A nanobody against a PAS domain-containing protein from Gemmatimonadota

A surface that mixes leucine, proline and aromatic side chains with charged residues poses a chemical dilemma: a binder must shield the apolar groups from water without leaving buried polar groups unpaired. Such a site, built from helices, strands and loops, was presented by the target, a PAS domain-containing protein from Gemmatimonadota. All structures and binding effects described here were computed, and none was measured in a laboratory.

Target sequence: MSASGDPPITQETAAMSETTGRCRRCKTELVPRARYCHACGAGVYVADPDTDYNFERLFNYAVDLLCIADTKGYFKVVNPAWEETLGYSVEELLSRPFVEFTHPEDRDVTVAETDNLARGAPTLFFSNRYKRKDGTWVRLHWTAFPEPGTNLIYASARVEETEE

Starting nanobody: QVQLQESGGGLVQAGGSLRLSCAASGRISSIHQMGWYRQAPGKERELVATILRSGLAFYADSVRGRFTIARDNAKNTVYLQMNSLNPEDTAVYYCNARTPDPEKYRQLDYWGQGTQVTVSS

Predicted starting complex, target first:
Amino acid sequence: MSASGDPPITQETAAMSETTGRCRRCKTELVPRARYCHACGAGVYVADPDTDYNFERLFNYAVDLLCIADTKGYFKVVNPAWEETLGYSVEELLSRPFVEFTHPEDRDVTVAETDNLARGAPTLFFSNRYKRKDGTWVRLHWTAFPEPGTNLIYASARVEETEE
Amino acid sequence: QVQLQESGGGLVQAGGSLRLSCAASGRISSIHQMGWYRQAPGKERELVATILRSGLAFYADSVRGRFTIARDNAKNTVYLQMNSLNPEDTAVYYCNARTPDPEKYRQLDYWGQGTQVTVSS
Repeated sequence: MSASGDPPITQETAAMSETTGRCRRCKTELVPRARYCHACGAGVYVADPDTDYNFERLFNYAVDLLCIADTKGYFKVVNPAWEETLGYSVEELLSRPFVEFTHPEDRDVTVAETDNLARGAPTLFFSNRYKRKDGTWVRLHWTAFPEPGTNLIYASARVEETEE
Repeated sequence: QVQLQESGGGLVQAGGSLRLSCAASGRISSIHQMGWYRQAPGKERELVATILRSGLAFYADSVRGRFTIARDNAKNTVYLQMNSLNPEDTAVYYCNARTPDPEKYRQLDYWGQGTQVTVSS
């Protein structure tokens, strides 16, 4: 009795179009699109898997607005670009629901998008306006991803270009 | 205009498996993600799984580990492999595709007609 002739869609099917490489640490042949070596655990998308790269520096150095929020609508972590762009301190940003910083016309759609994230669907195209501390408005363009098994959302925004 | 054609639903005993397929046609170049939602009688439609063009997938907690979503970009088709089915998985399953709507600053959803999945005890 042979195995099923119509296997479920797996990584093998999705990866048929990619080239295969070898792990730089143990030389094991990698499956296509592997993020880690299945044999030794070395990272694939790093130059040196024995180096402890500091990802927090990427968060702090980014010019885009990076944050972690919860599905109840509060910021939990913001990078320094938030204060630089909007003028609020970290304490101010964490103290209130993020919808309170948004334009009144955008609040319903912001809540709806947050609810979609809470249900597990990522945000790949969304924009709303934030009020700076000086009273001016800025439009932010978002991507956001819910973290499975938690109430957390990982998000980034770019500031809309004002050149006309 | 995106058209979605679903297939693969049916009746299965608890513990069994089904594979759903959904093919997209029309203005498919703008589709950024495709996925599956389900709606049981008396309940709201809920996400089951969604997958980005890159292959990154997201799952509802209730199906993680049992269901697998995959996307064949060459065929513009998304598949949902459903294993270890239980009666609580009984629902109409809807294929979904999402495209940008720049005028509204949000994504626009397209839906298939739905396919019934029934899991008997």

Residues are numbered sequentially along each chain, not by an antibody scheme. At the start, the binder's complementarity-determining regions (CDRs) supplied much of the contact: H32 and L52 lay against target L124, F58 against target P122, F145 and P146, and CDR3 along target F125 and S127. Each mutant was made from, and compared with, the current lead, initially this design.

(1) F58V, in CDR2, appeared to compromise predicted binding severely. The phenylalanine had rested against target P122, F145 and P146, whereas the valine mutant could not be placed on the target with confidence. Proline and phenylalanine rings suit an aromatic partner, and valine was probably too short to span them.

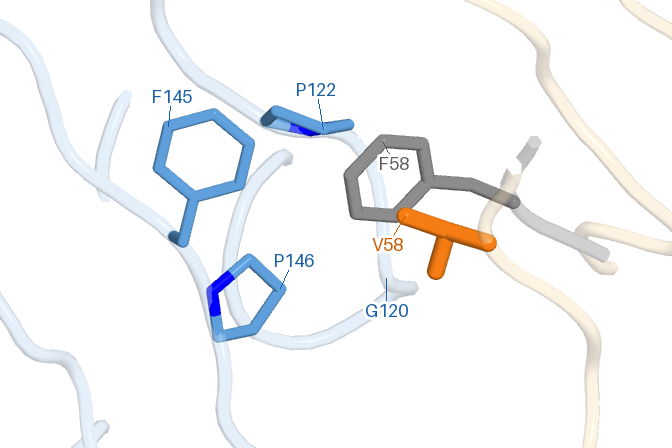
F58V near target G120, P122, F145 and P146, with the old side chain gray, the new one orange and target residues blue. The close-ups each come from a single predicted structure, whose polar contacts are dashed; only those that persist from model to model count as bonds in the text.

(2) When R106G was introduced in CDR3, the computed verdict was a large impairment. The arginine had only grazed target V109, F125 and F126, yet no reliable binding arrangement emerged without it. Such light contacts hardly explain the loss; glycine may have made the loop too flexible.

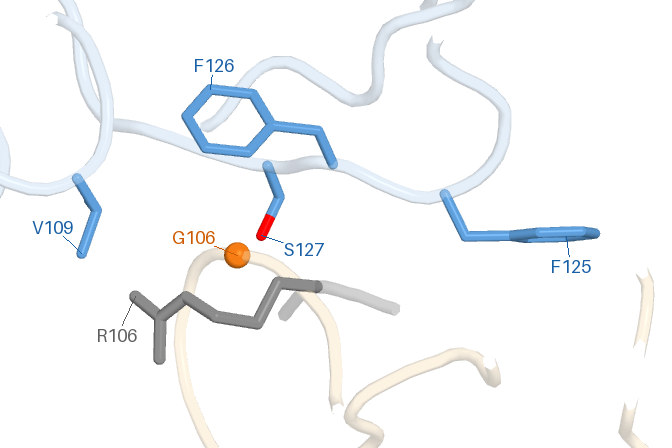
R106G with target V109, F125, F126 and S127.

(3) Where L52I was made in CDR2, predicted affinity climbed. Both isomers lay against target L124, although the binder settled somewhat differently. Branching nearer the backbone may have fitted this apolar spot better. The mutant became the current lead.

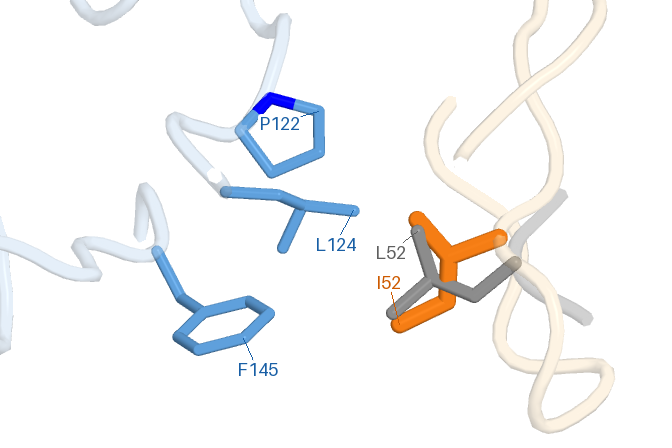
L52I with target P122, L124 and F145.

(4) The binder was altered by F58Y, and its modelled grip loosened greatly. The ring that had covered target P122, F145 and P146 gained only a hydroxyl, but the complex could no longer be modelled confidently. Together with valine, this suggested a need for a large, wholly apolar side chain, with no room or partner for a polar tip.

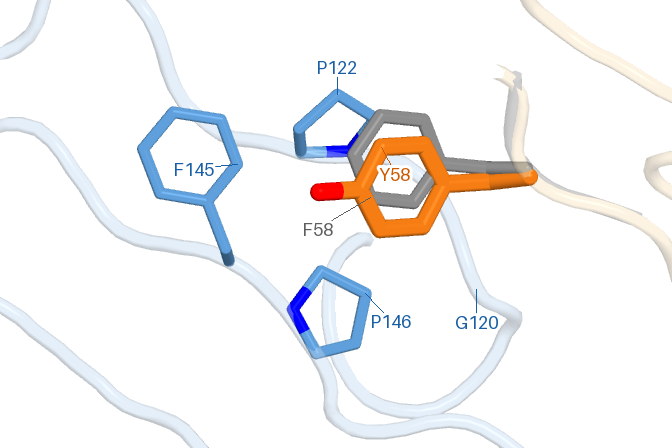
F58Y, laid onto the earlier design's pose, with target G120, P122, F145 and P146.

(5) H32D, in CDR1, appeared to boost predicted binding. Histidine had merely brushed target L124 in the current lead, while aspartate sat against it in an adjusted pose. A carboxylate is no natural partner for leucine, so its smaller size may have mattered more than its charge. The edit was kept alongside L52I.

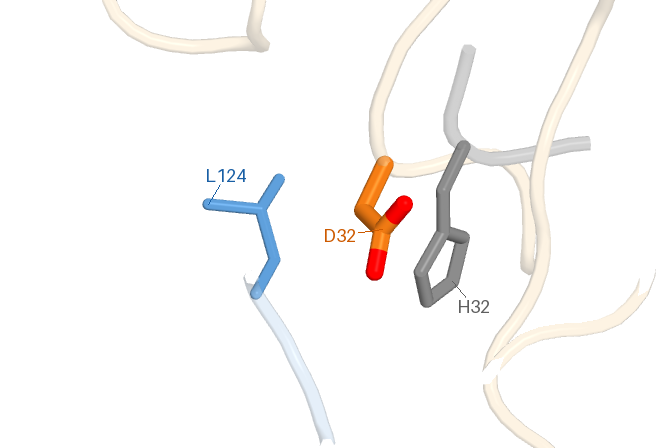
H32D beside target L124.

(6) With P100K in CDR3, the computed verdict was impairment. Lysine still met target F125, as proline had, but the binder moved, parting its D32 from target L124 and its P102 from target F125. Proline's constrained backbone had perhaps held the loop in a useful shape.

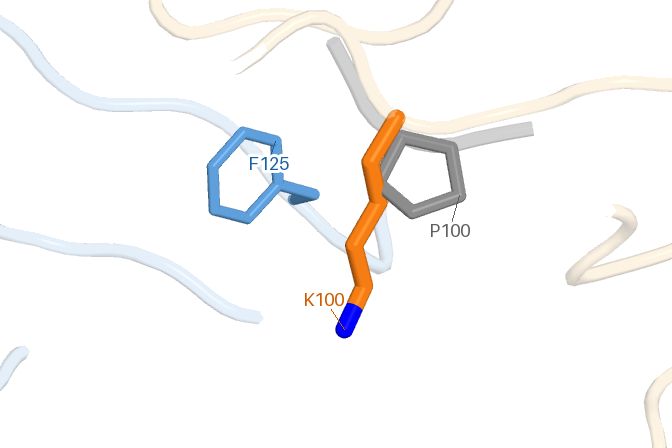
P100K beside target F125.

(7) Where S54N was made in CDR2, predicted affinity was essentially preserved. Serine had skimmed target R33; with asparagine, the binder shifted and formed a backbone hydrogen bond to that residue. An exposed bond may gain little over the bonds to water that it replaces. The current lead was unchanged.

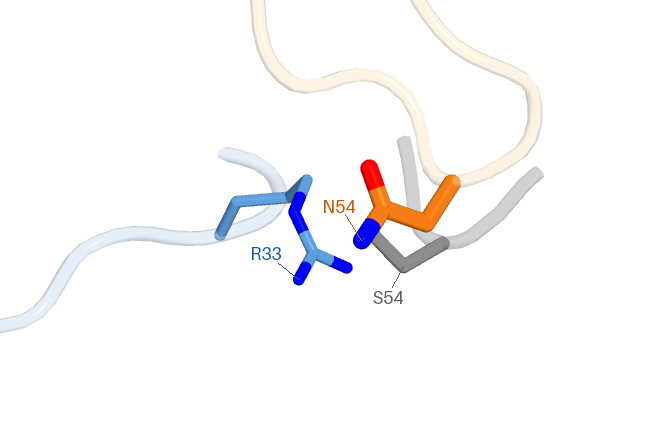
S54N beside target R33.

(8) The edit G55S, in CDR2, loosened the modelled grip sharply. Glycine's backbone hydrogen bond to target R33 gave way to a faint contact, and binder F58 lost target P146. Binder I52 newly reached target F145, and binder R98 bonded to the backbone of target P122, without making up the loss. The turn may have required backbone angles that only glycine adopts easily.

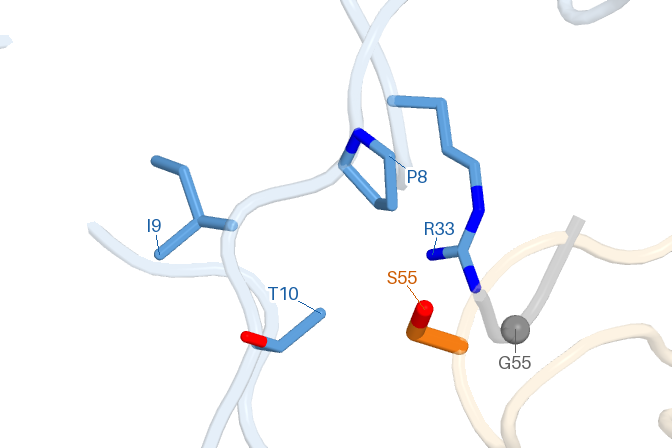
G55S with target P8, I9, T10 and R33.

(9) P100V appeared to compromise predicted binding. Valine retained the contact with target F125, but the binder repositioned and its P102 again left that ring. Apolar character alone thus seemed a poor substitute for proline's rigidity.

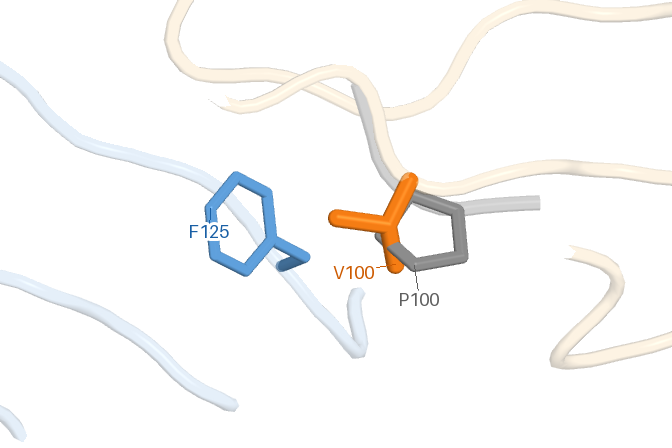
P100V beside target F125.

(10) When D101L was introduced in CDR3, the computed result was weaker binding. Neither residue did more than graze target F125. The pose changed, however, and binder Q107 lost its main-chain hydrogen bond with the F125 backbone. Aspartate may therefore have served by supporting the loop's conformation.

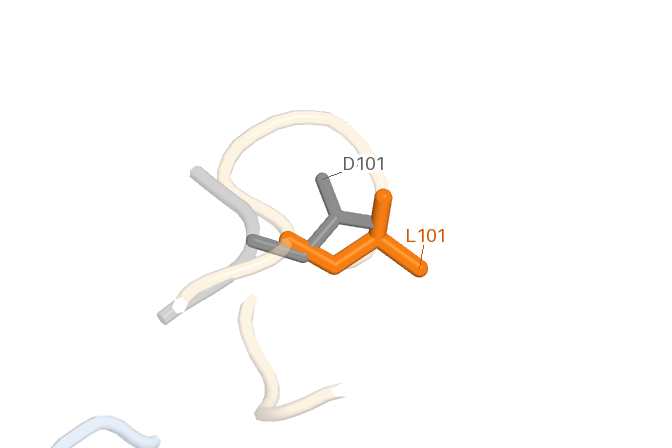
D101L, with no target residue close enough to be drawn.

(11) Where P100D was made, predicted affinity slipped. Aspartate remained against target F125, with the binder somewhat displaced. As a third chemistry to fall short here, it strengthened the inference that the proline ring itself mattered.

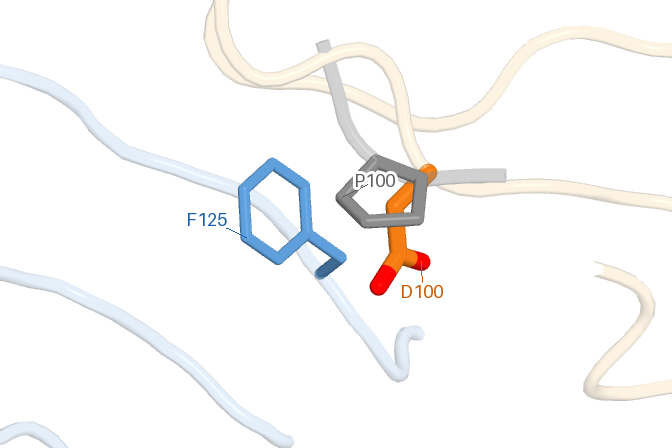
P100D beside target F125.

(12) The binder was altered by Q107S in CDR3, and its modelled grip tightened. Glutamine had touched target L124 and F125 and hydrogen-bonded to the L124 backbone. Serine kept only the main-chain bond with F125, but the binder resettled and its Q33 gained a hydrogen bond to the backbone of target P122. The smaller side chain plausibly permitted better seating overall. This mutant became the current lead, carrying L52I+H32D+Q107S.

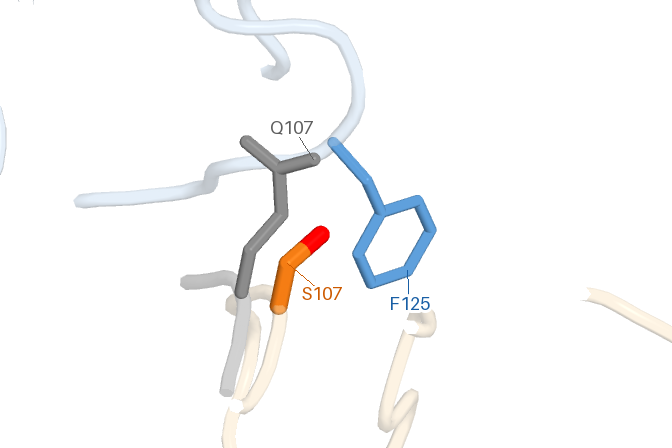
Q107S beside target F125, with the old binder laid onto the new pose.

(13) R98A, at the base of CDR3, appeared to weaken predicted binding. Arginine had formed a salt bridge with target E113, whereas alanine made no lasting contact. As the binder moved, its Q33 lost both bond and packing with target P122, its T50 exchanged target A121 for P122, and its R64 met target P148. The charge pair had probably helped to fix the orientation.

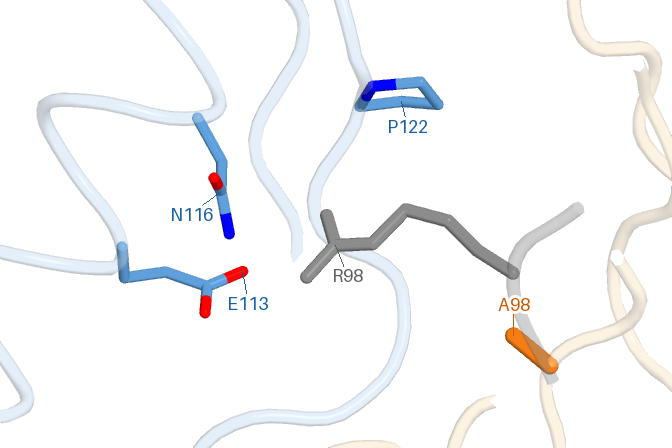
R98A with target E113, N116 and P122.

(14) When P100D was introduced again, now alongside S107, the computed verdict was a large impairment. Aspartate touched target F125 just as proline had, so the contacts did not explain the size of the loss. A need for proline's backbone restraint remained the likeliest reading.

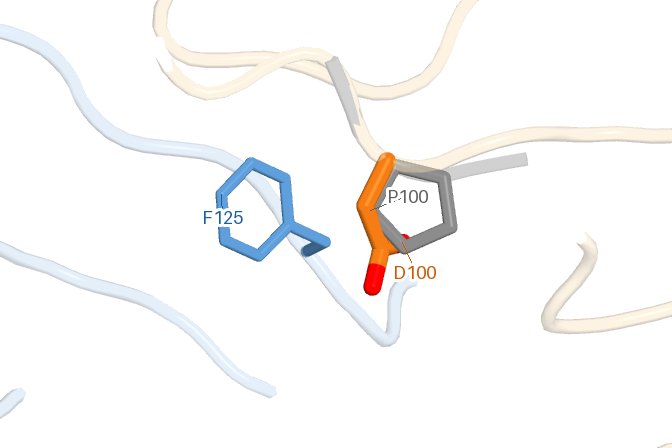
P100D beside target F125.

(15) Where R98L was made, predicted affinity fell. Leucine lost the salt bridge to target E113 and found no steady partner. In the altered pose, binder R106 left target F126, and binder S107 lost its main-chain bond with target F125. Since both alanine and the bulkier leucine fell short, arginine's charge and reach were probably what counted.

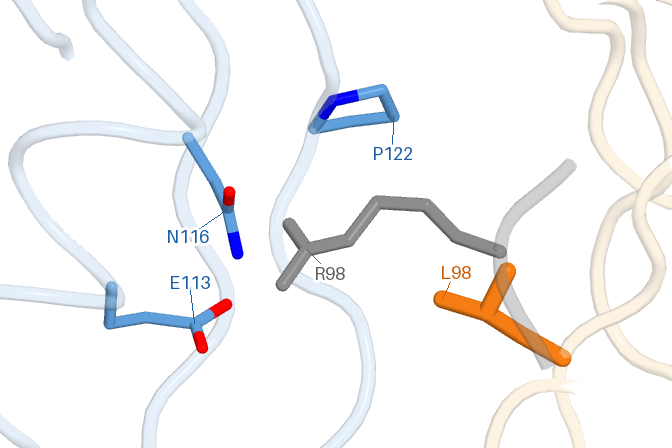
R98L with target E113, N116 and P122.

(16) The edit G55F loosened the modelled grip greatly. Glycine only skirted target R33 in the current lead, and phenylalanine made fuller contact with it. The binder was displaced, however: its Q33 no longer lay against target P122, and its T50 moved from target A121 to P122. As with serine, adding a side chain seemed to disturb the turn.

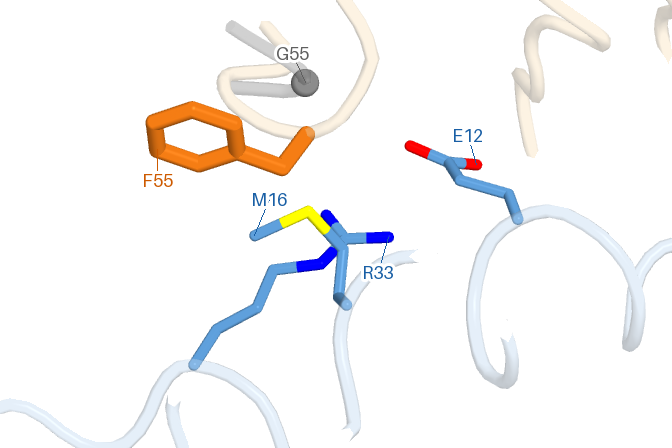
G55F with target E12, M16 and R33.

(17) I52V appeared to be neutral for predicted binding. Valine kept the contact with target L124 despite some movement of the binder. Both residues branch at the beta carbon, unlike the original leucine, suggesting that shape mattered more than length. The current lead retained isoleucine.

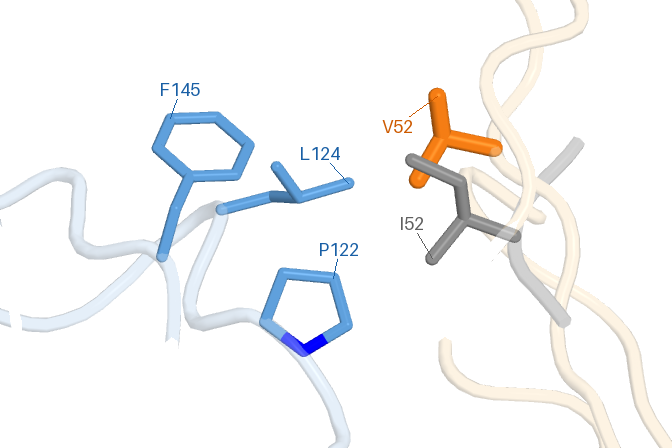
I52V with target P122, L124 and F145.

(18) With S54Y, the computed verdict was no appreciable change. The pose moved, but tyrosine, like serine, hardly engaged target R33. Given the similar result with asparagine, this position seemed peripheral and tolerant. The edit was not carried forward.

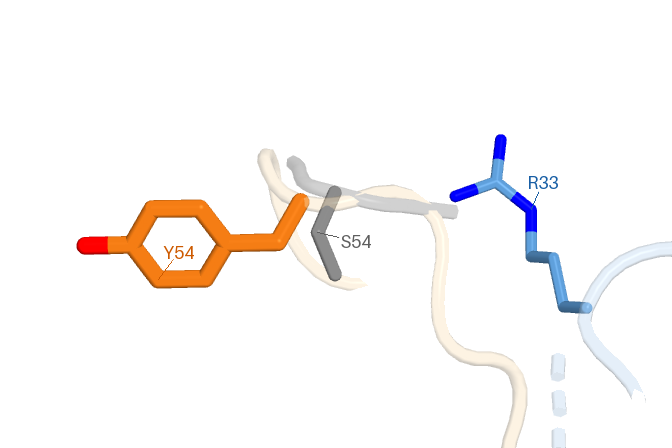
S54Y beside target R33.

The best design overall was the twelfth mutant, H32D+L52I+Q107S. It was predicted to bind far better than the starting nanobody, and its interface was modelled with confidence.

Final nanobody: QVQLQESGGGLVQAGGSLRLSCAASGRISSIDQMGWYRQAPGKERELVATIIRSGLAFYADSVRGRFTIARDNAKNTVYLQMNSLNPEDTAVYYCNARTPDPEKYRSLDYWGQGTQVTVSS

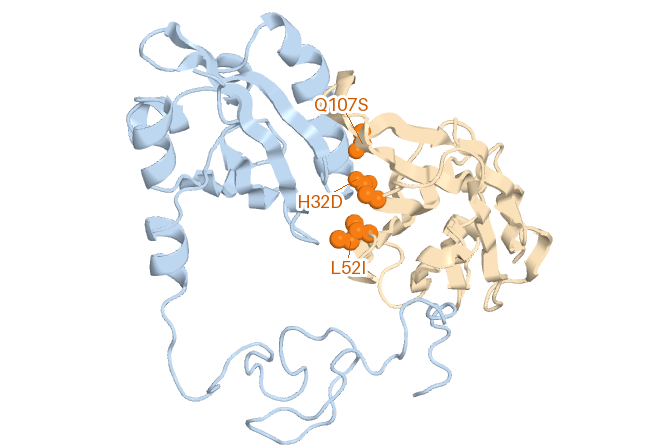
The whole final complex, with the target pale blue, the binder pale orange and side chains that differ from the start shown as orange spheres.

For this target, the predictions favored an apolar core held in register by polar contacts. Target P122, F145 and P146 called for phenylalanine at binder position 58, and target L124 for a beta-branched aliphatic residue at 52, with aspartate preferred to histidine at 32. Target E113 was best met by arginine at 98, and target F125 by proline at 100, accompanied by P102. The main chains of binder Y105 and S107 paired with target S127 and F125, and small serine was preferred to glutamine at 107. Binder R106 lay against target V109 and F126, while binder Q33 bonded to the backbone of target P122.

The predictions argued against shrinking or hydroxylating F58, removing the charge at 98, or replacing the binder residues that probably shaped its loops: G55, P100, D101 and R106. Position 54 tolerated change without benefit. Added contact was no guarantee of better predicted binding, and the favored edits were modest ones that kept or reduced side-chain size.